Designing a nanobody against the toxin HicA

The site considered here on the toxin HicA posed a mixed chemical problem. Its largely helical surface placed tyrosines and a leucine beside lysines, asparagines and a glutamine. A binder had to cover rings and hydrocarbon while leaving the neighboring charges and amides with either a partner or access to water.

Target sequence: MDKKEIINKLTNNNKNIKYSYFCNIIESFGFVCKRQRGSHRIYSRIGISELINIQNVNGEVKPYQVKQFLYLVNKYNLEE

Starting nanobody: QVQLVETGGGLVQTGGSLRLSCKASGRTKGIFTVGWFRQAPGKERDFVAKIWWVASDTTYADSVKGRFTISRDNASNMVYLLMNNLKPEDTAVYYCAARVSFSDDTISPSSYDYWGQGTQVTVSS

The two are predicted to dock like this:
């Protein structure tokens, strides 16, 4: 599934997204996990000032965190 | 640097409908959310509705749920507020506002970075 297809899916559904799946997606977009503490991972990417905090909530991510990722993809044209 | 221009205000009878439009221009790829706020004479600016720029999620004030619908067309950089079943208490200046940074989810006017000049909506009894 290419980056544009992934982004389209997440744009249409940000609920019930598996934590491990979402982390793999973020990493495939060039983010690196800088820190993991308990149920949280902090991701960064060279050239992007914002950090993404991903919380594992019973194996899923919060919809708000998916929306934060989509915001960065759009702001920085990461799907290209 | 985002510019917002509201249109579509006017005078309407109780029970009527209006659609407000907000045209965004400038660095619109940096927009996180767009919101509609309203200010009645002598009152503070109140939240009405918001939409995420790159997701389908919406949030509404309780007073407008079921009557108002916010939507967007990213191809034209437009955000709309469809107002149905209007009541005299909906009378206000309506403002479009954009937030260009992400943090905790919020409906506070102070969290919005760019504002339009407003459009008057008057609902007669």
């Amino acid at each position: 599934m290419d980056k544009k297809e992934i982004i389209n899916k997440l744009t249409n559904n940000n609920k019930n997204i598996k934590y491990s799946y979402f982390c793999n997606i973020i990493e495939s977009f060039g983010f690196v996990c800088k820190r993991q503490r308990g149920s949280h991972r902090i991701y960064s990417r060279i050239g992007i000032s914002e950090l993404i905090n991903i919380q594992n909530v019973n194996g899923e991510v919060k919809p708000y965190q998916v929306k934060q990722f989509l915001y960065l993809v759009n702001k920085y044209n990461l799907e290209e | 640097q985002v510019q917002l221009v509201e249109t579509g205000g006017g005078l309407v009878q109780t029970g009527g409908s209006l659609r407000l439009s907000c045209k965004a221009s400038g660095r619109t790829k940096g927009i996180f959310t767009v919101g509609w706020f309203r200010q009645a004479p002598g009152k503070e600016r109140d939240f009405v509705a918001k939409i995420w720029w790159v997701a389908s999620d919406t949030t509404y004030a309780d007073s407008v749920k079921g009557r108002f619908t916010i939507s967007r067309d990213n191809a034209s950089n437009m955000v709309y507020l469809l107002m149905n079943n209007l009541k005299p208490e909906d009378t206000a200046v309506y403002y479009c506002a954009a937030r260009v940074s992400f943090s905790d989810d919020t409906i506070s006017p102070s969290s919005y970075d760019y504002w339009g000049q407003g459009t008057q909506v008057t609902v007669s009894s």

Residues were numbered sequentially along each chain, not by an antibody convention. Every structure and every effect on binding described here came from computational prediction, not measurement.

In the starting model, the binder's CDR1 loop used K29 and G30 for hydrogen bonds and laid F32 against target Y64, Q68 and Y71. In CDR2, W52, A55 and D57 gathered around target K67, while V54 met target L70 and N74. CDR3 set F102 against target E50, Q68, Y71 and L72. Each mutant was compared with the parent sequence, meaning the best design up to that point.

The first mutant was K29R/F32W/S103G. Binder K29 had hydrogen-bonded to target N74 and N77, F32 had rested on Y64, Q68 and Y71, and S103 in CDR3 had grazed Y64 and Q68. The result was a predicted gain, and this became the parent sequence. R29 exchanged the N77 bond for one to the N74 backbone, W32 extended to target K67, and the G103 backbone bonded to Y64. Binder V54 also reached Y71. The larger ring and the flexible glycine may both have improved the fit, but no replacement was tested alone.

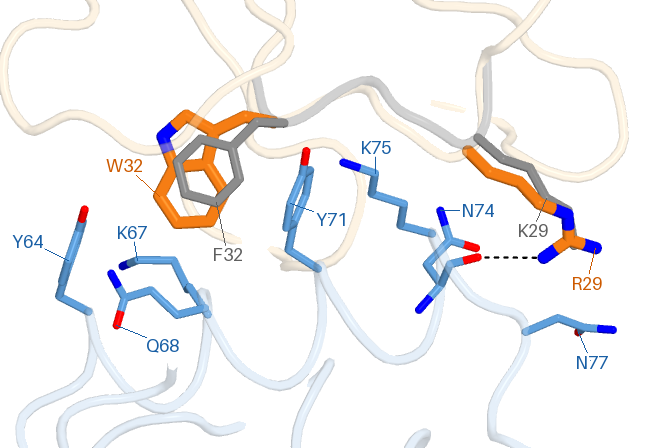
F32W and K29R near target Y64, K67, Y71 and N74, with old side chains gray, new ones orange and target residues blue. Throughout, dashed lines are the polar contacts of just the one model drawn; a bond that most other predictions lack is treated as absent in the text.

In W32F/D57W, the binder gave up the tryptophan lying across target Y64, K67, Q68 and Y71, and the aspartate that bonded to N14 and formed a salt bridge with K67. The mutant ranked about level, so the parent stayed. F32 kept only Y71, while W57 lay against target T11, N14 and K67 and bonded to the T11 backbone. New packing in CDR2 perhaps offset the lost charge pair and the smaller CDR1 ring.

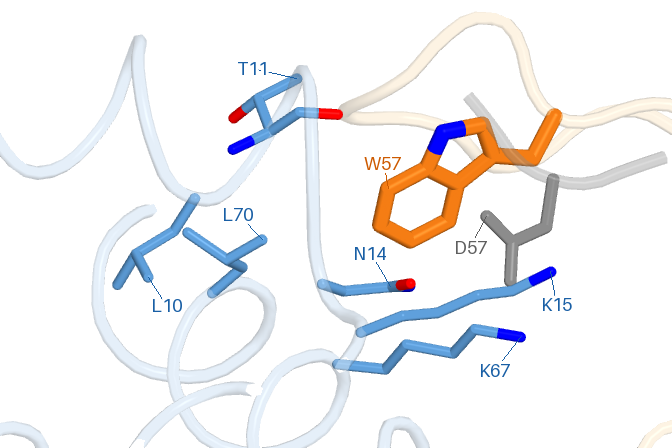
D57W beside target T11, N14 and K67.

R29T/F102Y replaced the binder arginine bonded to target N74 and the phenylalanine seated against Q68, Y71 and L72. It came out behind in the prediction. T29 held N74 through its backbone only, while Y102 kept the ring contacts, added target E50 and bonded to the L51 backbone. Burying a hydroxyl can cost more than its hydrogen bond repays, although losing the arginine could equally have been responsible.

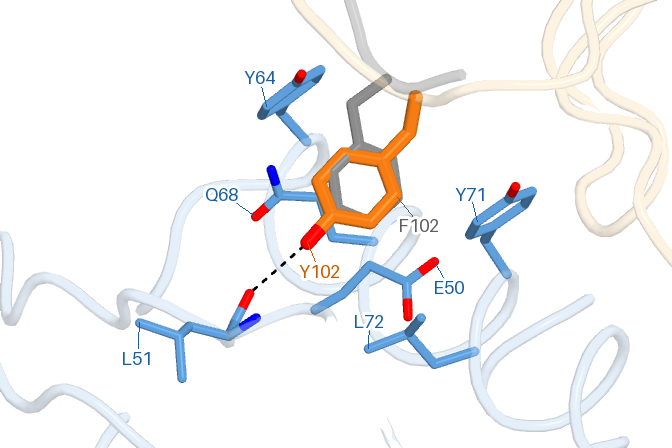
F102Y among target E50, L51, Q68, Y71 and L72.

W52D/W53Q/F102W altered three binder aromatics: W52 had leaned on target K67, W53 had brushed N74, and F102 had met Q68, Y71 and L72. Predicted binding was essentially unchanged, and the parent was kept. D52 formed a salt bridge with K67, Q53 stayed marginal, and W102 preserved the ring contacts and added target E50. Binder D57 lost its bond to N14. In this combination, an acid at 52 and a larger aromatic at 102 both seemed tolerable.

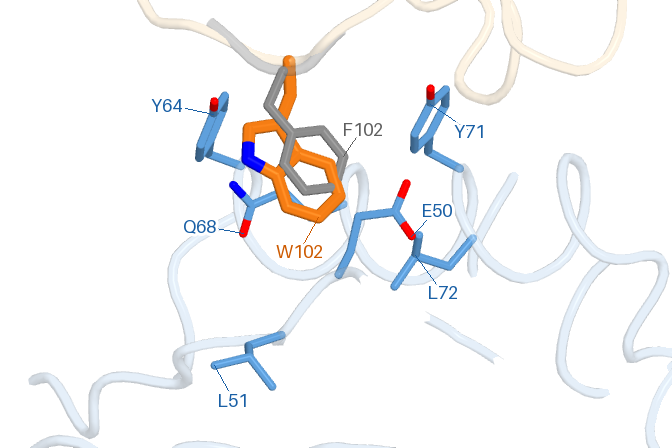
F102W with target E50, Q68, Y71 and L72.

R29I/G30L put aliphatic side chains into CDR1, where R29 had bonded to target N74 and the G30 backbone to Y71. A large predicted loss followed. The nanobody could not be placed reliably, so there were no new contacts to interpret. Bulky hydrophobic groups plausibly suited this hydrogen-bonding stretch poorly.

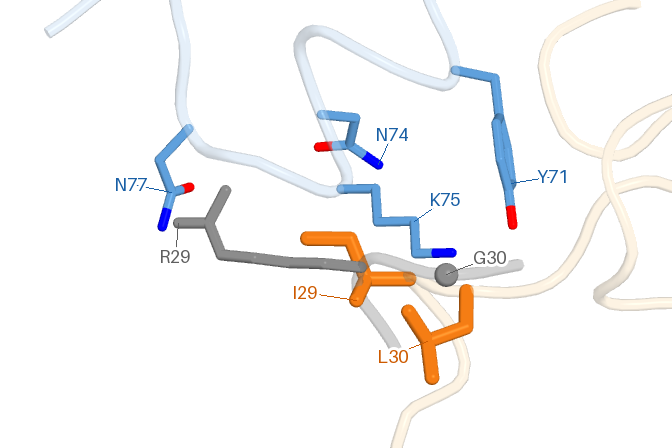
R29I and G30L near target Y71, N74, K75 and N77.

Next came S56G/D57E/S101P. Binder S56 had bonded to the target T11 backbone, D57 had engaged N14 and K67, and S101 in CDR3 had skimmed Y71. This mutant ranked about the same and was not carried forward. E57 reproduced the aspartate's interactions, whereas G56 and P101 made no lasting contact. Either acid apparently served at 57, and the bonds to T11 looked dispensable.

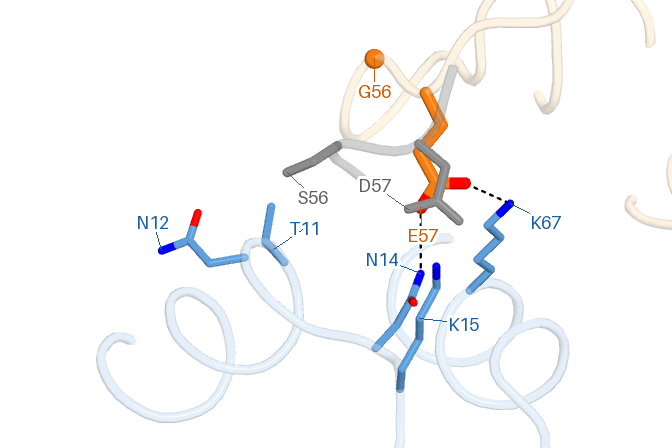
D57E and S56G alongside target T11, N14 and K67.

G30S/W52E/D57E changed the binder glycine whose backbone bonded to target Y71, the tryptophan resting on K67, and the aspartate linked to N14 and K67. It was predicted to bind better and became the parent sequence. S30 preserved the backbone bond, and E52 and E57 both formed salt bridges with K67, although the N14 bond disappeared. Binder F102 gained Y64 and K67 as W32 let go of Y64 and Q68. Flanking a lysine with long, flexible acids offered a likely explanation, but the serine's share could not be separated.

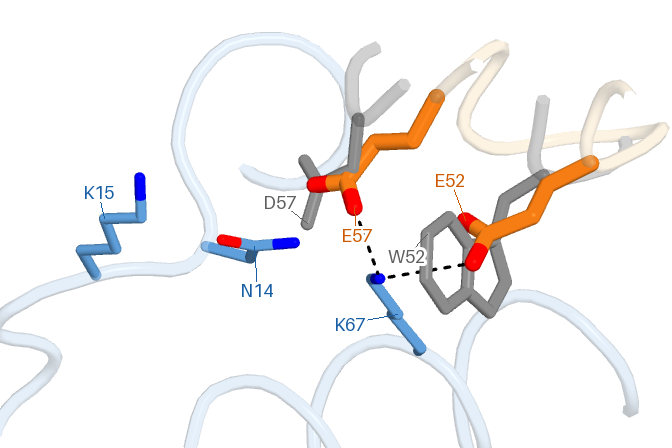
D57E and W52E with target N14, K15 and K67.

R29Q/G103V was made on this parent, in which binder R29 bonded to target N74 and lay along K75 and N77, while G103 only grazed Y64. It ranked far lower. Q29 bonded to N77 and the N74 backbone but lacked the arginine's wider contacts. V103 remained peripheral, and binder F102 lost K67. The shorter side chain at 29, or a branched residue constraining the loop beside F102, may have been the cause.

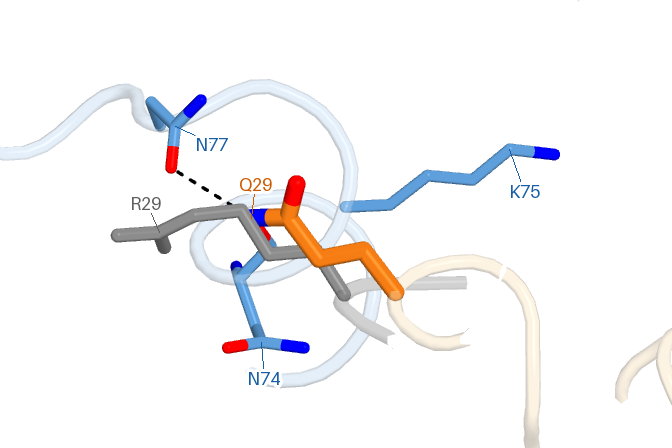
R29Q beside target N74, K75 and N77.

In F102L/D105E, both replacements fell in CDR3. F102 had spanned target Y64, K67, Q68 and Y71, whereas D105 had no persistent partner. The mutant was predicted to bind worse. L102 touched target E50, Q68 and Y71 but missed Y64 and K67, and binder R29 slipped off K75 and N77. Since E105 also lacked a partner, losing the broad, flat ring seemed the likelier cause.

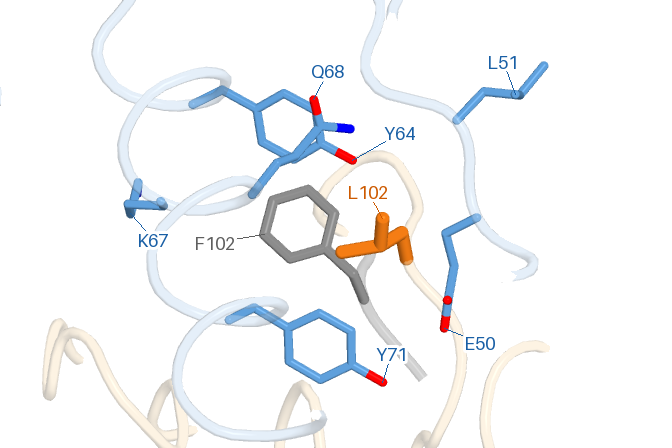
F102L among target E50, Y64, K67, Q68 and Y71.

R29K/W53L/F102L combined the same ring replacement with changes to binder R29, which had engaged target N74, K75 and N77, and W53, which had brushed N74. It came out far behind in the prediction. K29 made only a bond to N77, L53 had no regular contact, and L102 retained only Y71. Lysine's failure to reproduce the arginine contacts suggested that the guanidinium group offered more than charge, though CDR3 was disturbed at the same time.

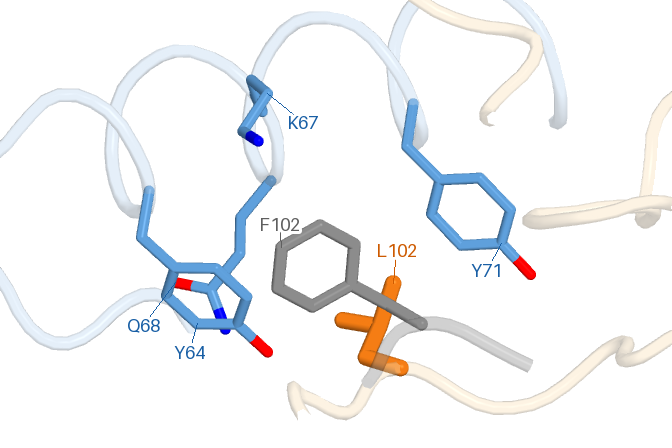
F102L with target Y64, K67, Q68 and Y71.

A55T/D104E acted at the rim, where binder A55 in CDR2 now had no consistent contact and D104 in CDR3 just reached target Y64. The mutant ranked higher and became the parent sequence. T55 lightly touched K67, E104 settled against Y64, and binder V54 regained L70. Glutamate's extra methylene may have improved the fit against the tyrosine, although the threonine could also have contributed.

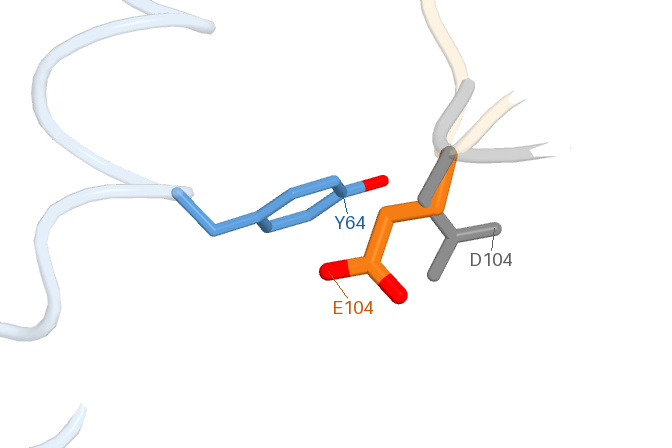
D104E next to target Y64.

T55K/F102Y replaced that threonine at the edge of target K67, together with the binder ring covering Y64, K67, Q68 and Y71. The predicted loss was large. K55 bonded to target N14 and the T11 backbone but lay against K67, a like charge. Y102 again bonded to the L51 backbone, meeting E50 and L72 in place of Y64 and K67, while binder R29 and V54 lost contacts with N74. Repulsion, a displaced ring or both probably outweighed the new hydrogen bonds.

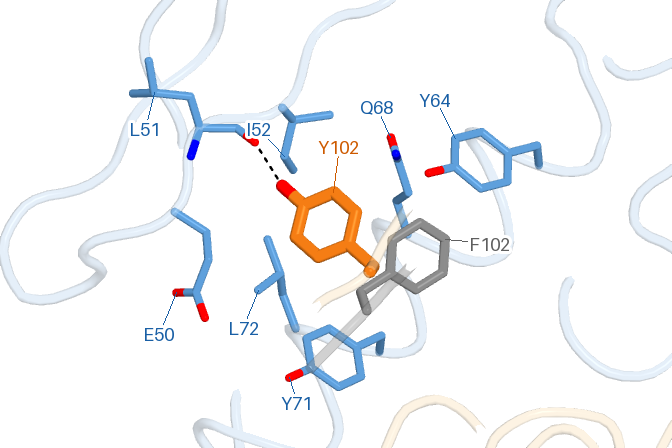
F102Y near target E50, L51, Y64, Q68, Y71 and L72.

Before S30R/F102V/E104D, binder S30 had bonded through its backbone to target Y71 and touched K75, F102 had covered Y64, K67, Q68 and Y71, and E104 had rested on Y64. This mutant ranked far worse. R30 kept the backbone bond but lost K75, V102 reached only the tyrosines, and D104 still met Y64. Valine was probably too small to stand in for the ring, and an arginine near K75 may have added repulsion.

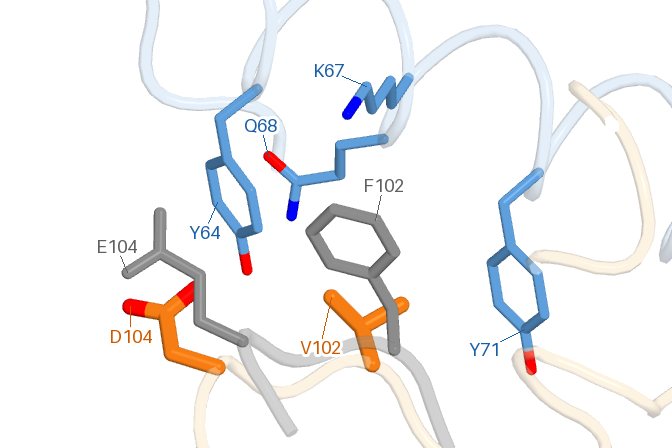
F102V and E104D with target Y64, K67, Q68 and Y71.

W32D/V54K/E104T changed the binder residues lying against target K67 and Y71, against L70 and N74, and against Y64, respectively. It was predicted to bind much worse, and no dependable arrangement of the complex emerged. One reasonable inference was that charges at 32 and 54 were costly to bury where largely nonpolar side chains had sat.

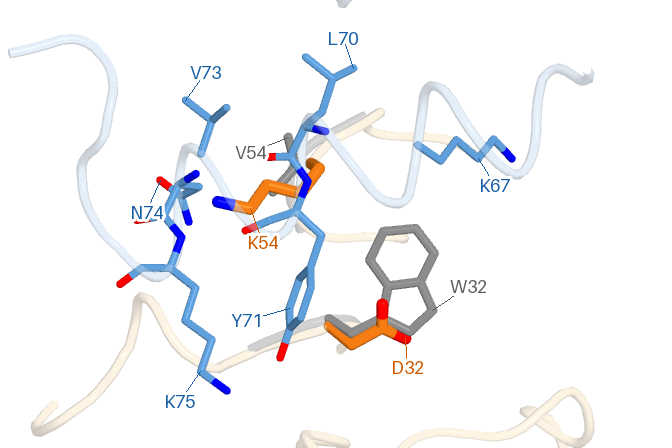
V54K and W32D laid onto the parent's pose, near target K67, L70, Y71 and N74.

With E52K/S101F/E104L, the affected binder contacts were the salt bridge from E52 to target K67, a glancing touch from S101 to Y71, and E104 against Y64. The mutant fell far behind in the prediction. Its position on the target was uncertain, so contacts could not explain the result. Reversing the charge opposite K67 was a natural suspect, though the hydrophobic CDR3 replacements could not be cleared.

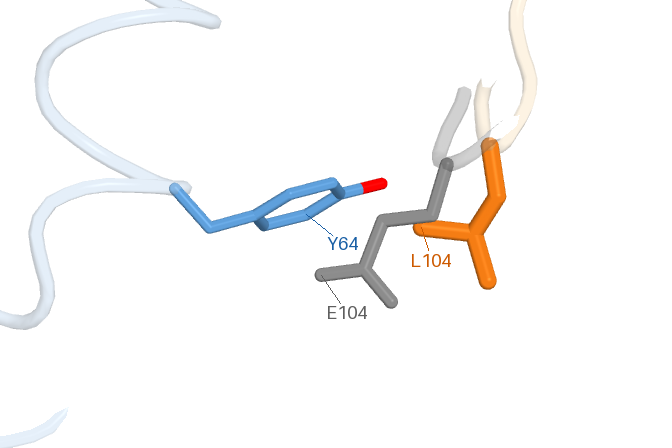
E104L superimposed on the parent's pose beside target Y64.

E52D/S56G shortened the binder acid paired with target K67 and removed a serine side chain that by now had no stable contact. It ranked lower. Neither new residue held the target consistently, which suggested that glutamate's reach mattered. Aspartate had formed this bridge in W52D/W53Q/F102W, however, so the length needed seemed to depend on the surrounding sequence.

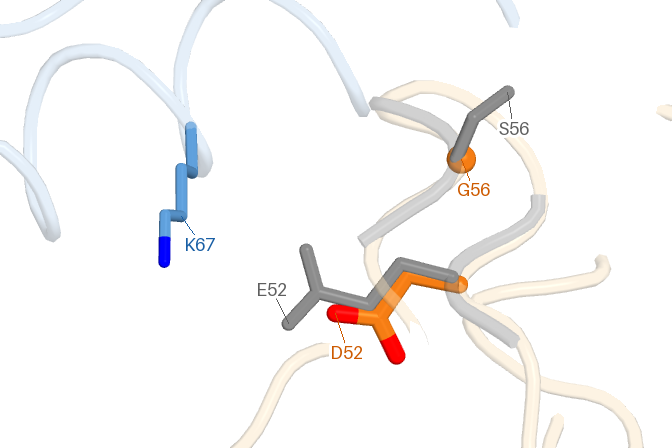
E52D and S56G near target K67.

E52K/S101L/F102S replaced the same partner of target K67, the binder serine skimming Y71, and the ring across Y64, K67, Q68 and Y71. The outcome was a large predicted loss, with no trustworthy placement of the nanobody. Like charges facing each other and the removal of aromatic surface were both plausible causes.

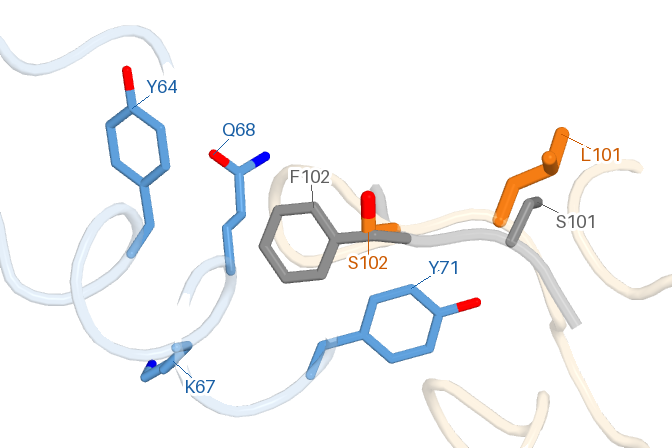
F102S and S101L overlaid on the parent's pose, with target Y64, K67, Q68 and Y71.

The best design overall was therefore the parent established by A55T/D104E, which carried K29R/G30S/F32W/W52E/A55T/D57E/S103G/D104E relative to the start. It ranked far better than the starting nanobody, and its interface was predicted with moderate confidence.

Final nanobody: QVQLVETGGGLVQTGGSLRLSCKASGRTRSIWTVGWFRQAPGKERDFVAKIEWVTSETTYADSVKGRFTISRDNASNMVYLLMNNLKPEDTAVYYCAARVSFGEDTISPSSYDYWGQGTQVTVSS

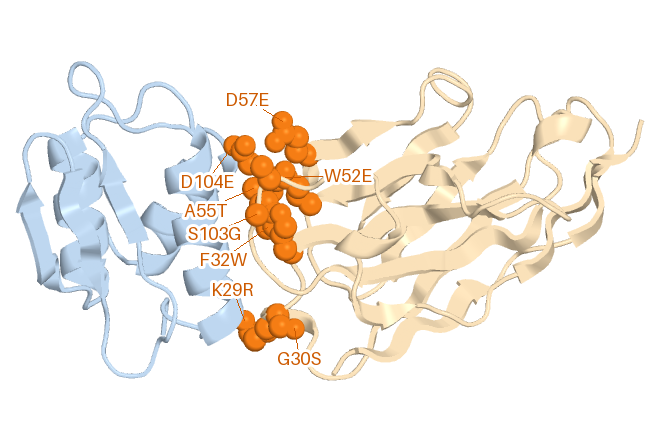
The whole final complex, with the target pale blue, the binder pale orange and side chains that differ from the start as orange spheres.

Taken together, the predictions favored a binder that covered the target's helical face from Y64 to Y71 with aromatic rings and supplied polar partners around it. Binder F102 and W32 provided the rings, V54 gave a small hydrophobic contact with target L70 and N74, and E104 lay against Y64. Acids at binder 52 and 57 paired with target K67, with glutamate apparently preferred at 52 and either acid serving at 57. Arginine at binder 29 engaged target N74, K75 and N77, while a small residue at 30 and V100 offered backbone hydrogen bonds to Y71.

The predictions disfavored mutants with lysine in CDR2 near target K67, charges at binder 32 and 54, aliphatic residues at 29 and 30, or shorter substitutes for R29. At binder 102, tryptophan appeared tolerated, but every mutant with tyrosine or a nonaromatic residue ranked lower. Because replacements always came in groups, these preferences remained inferences, best supported where different mutants pointed the same way.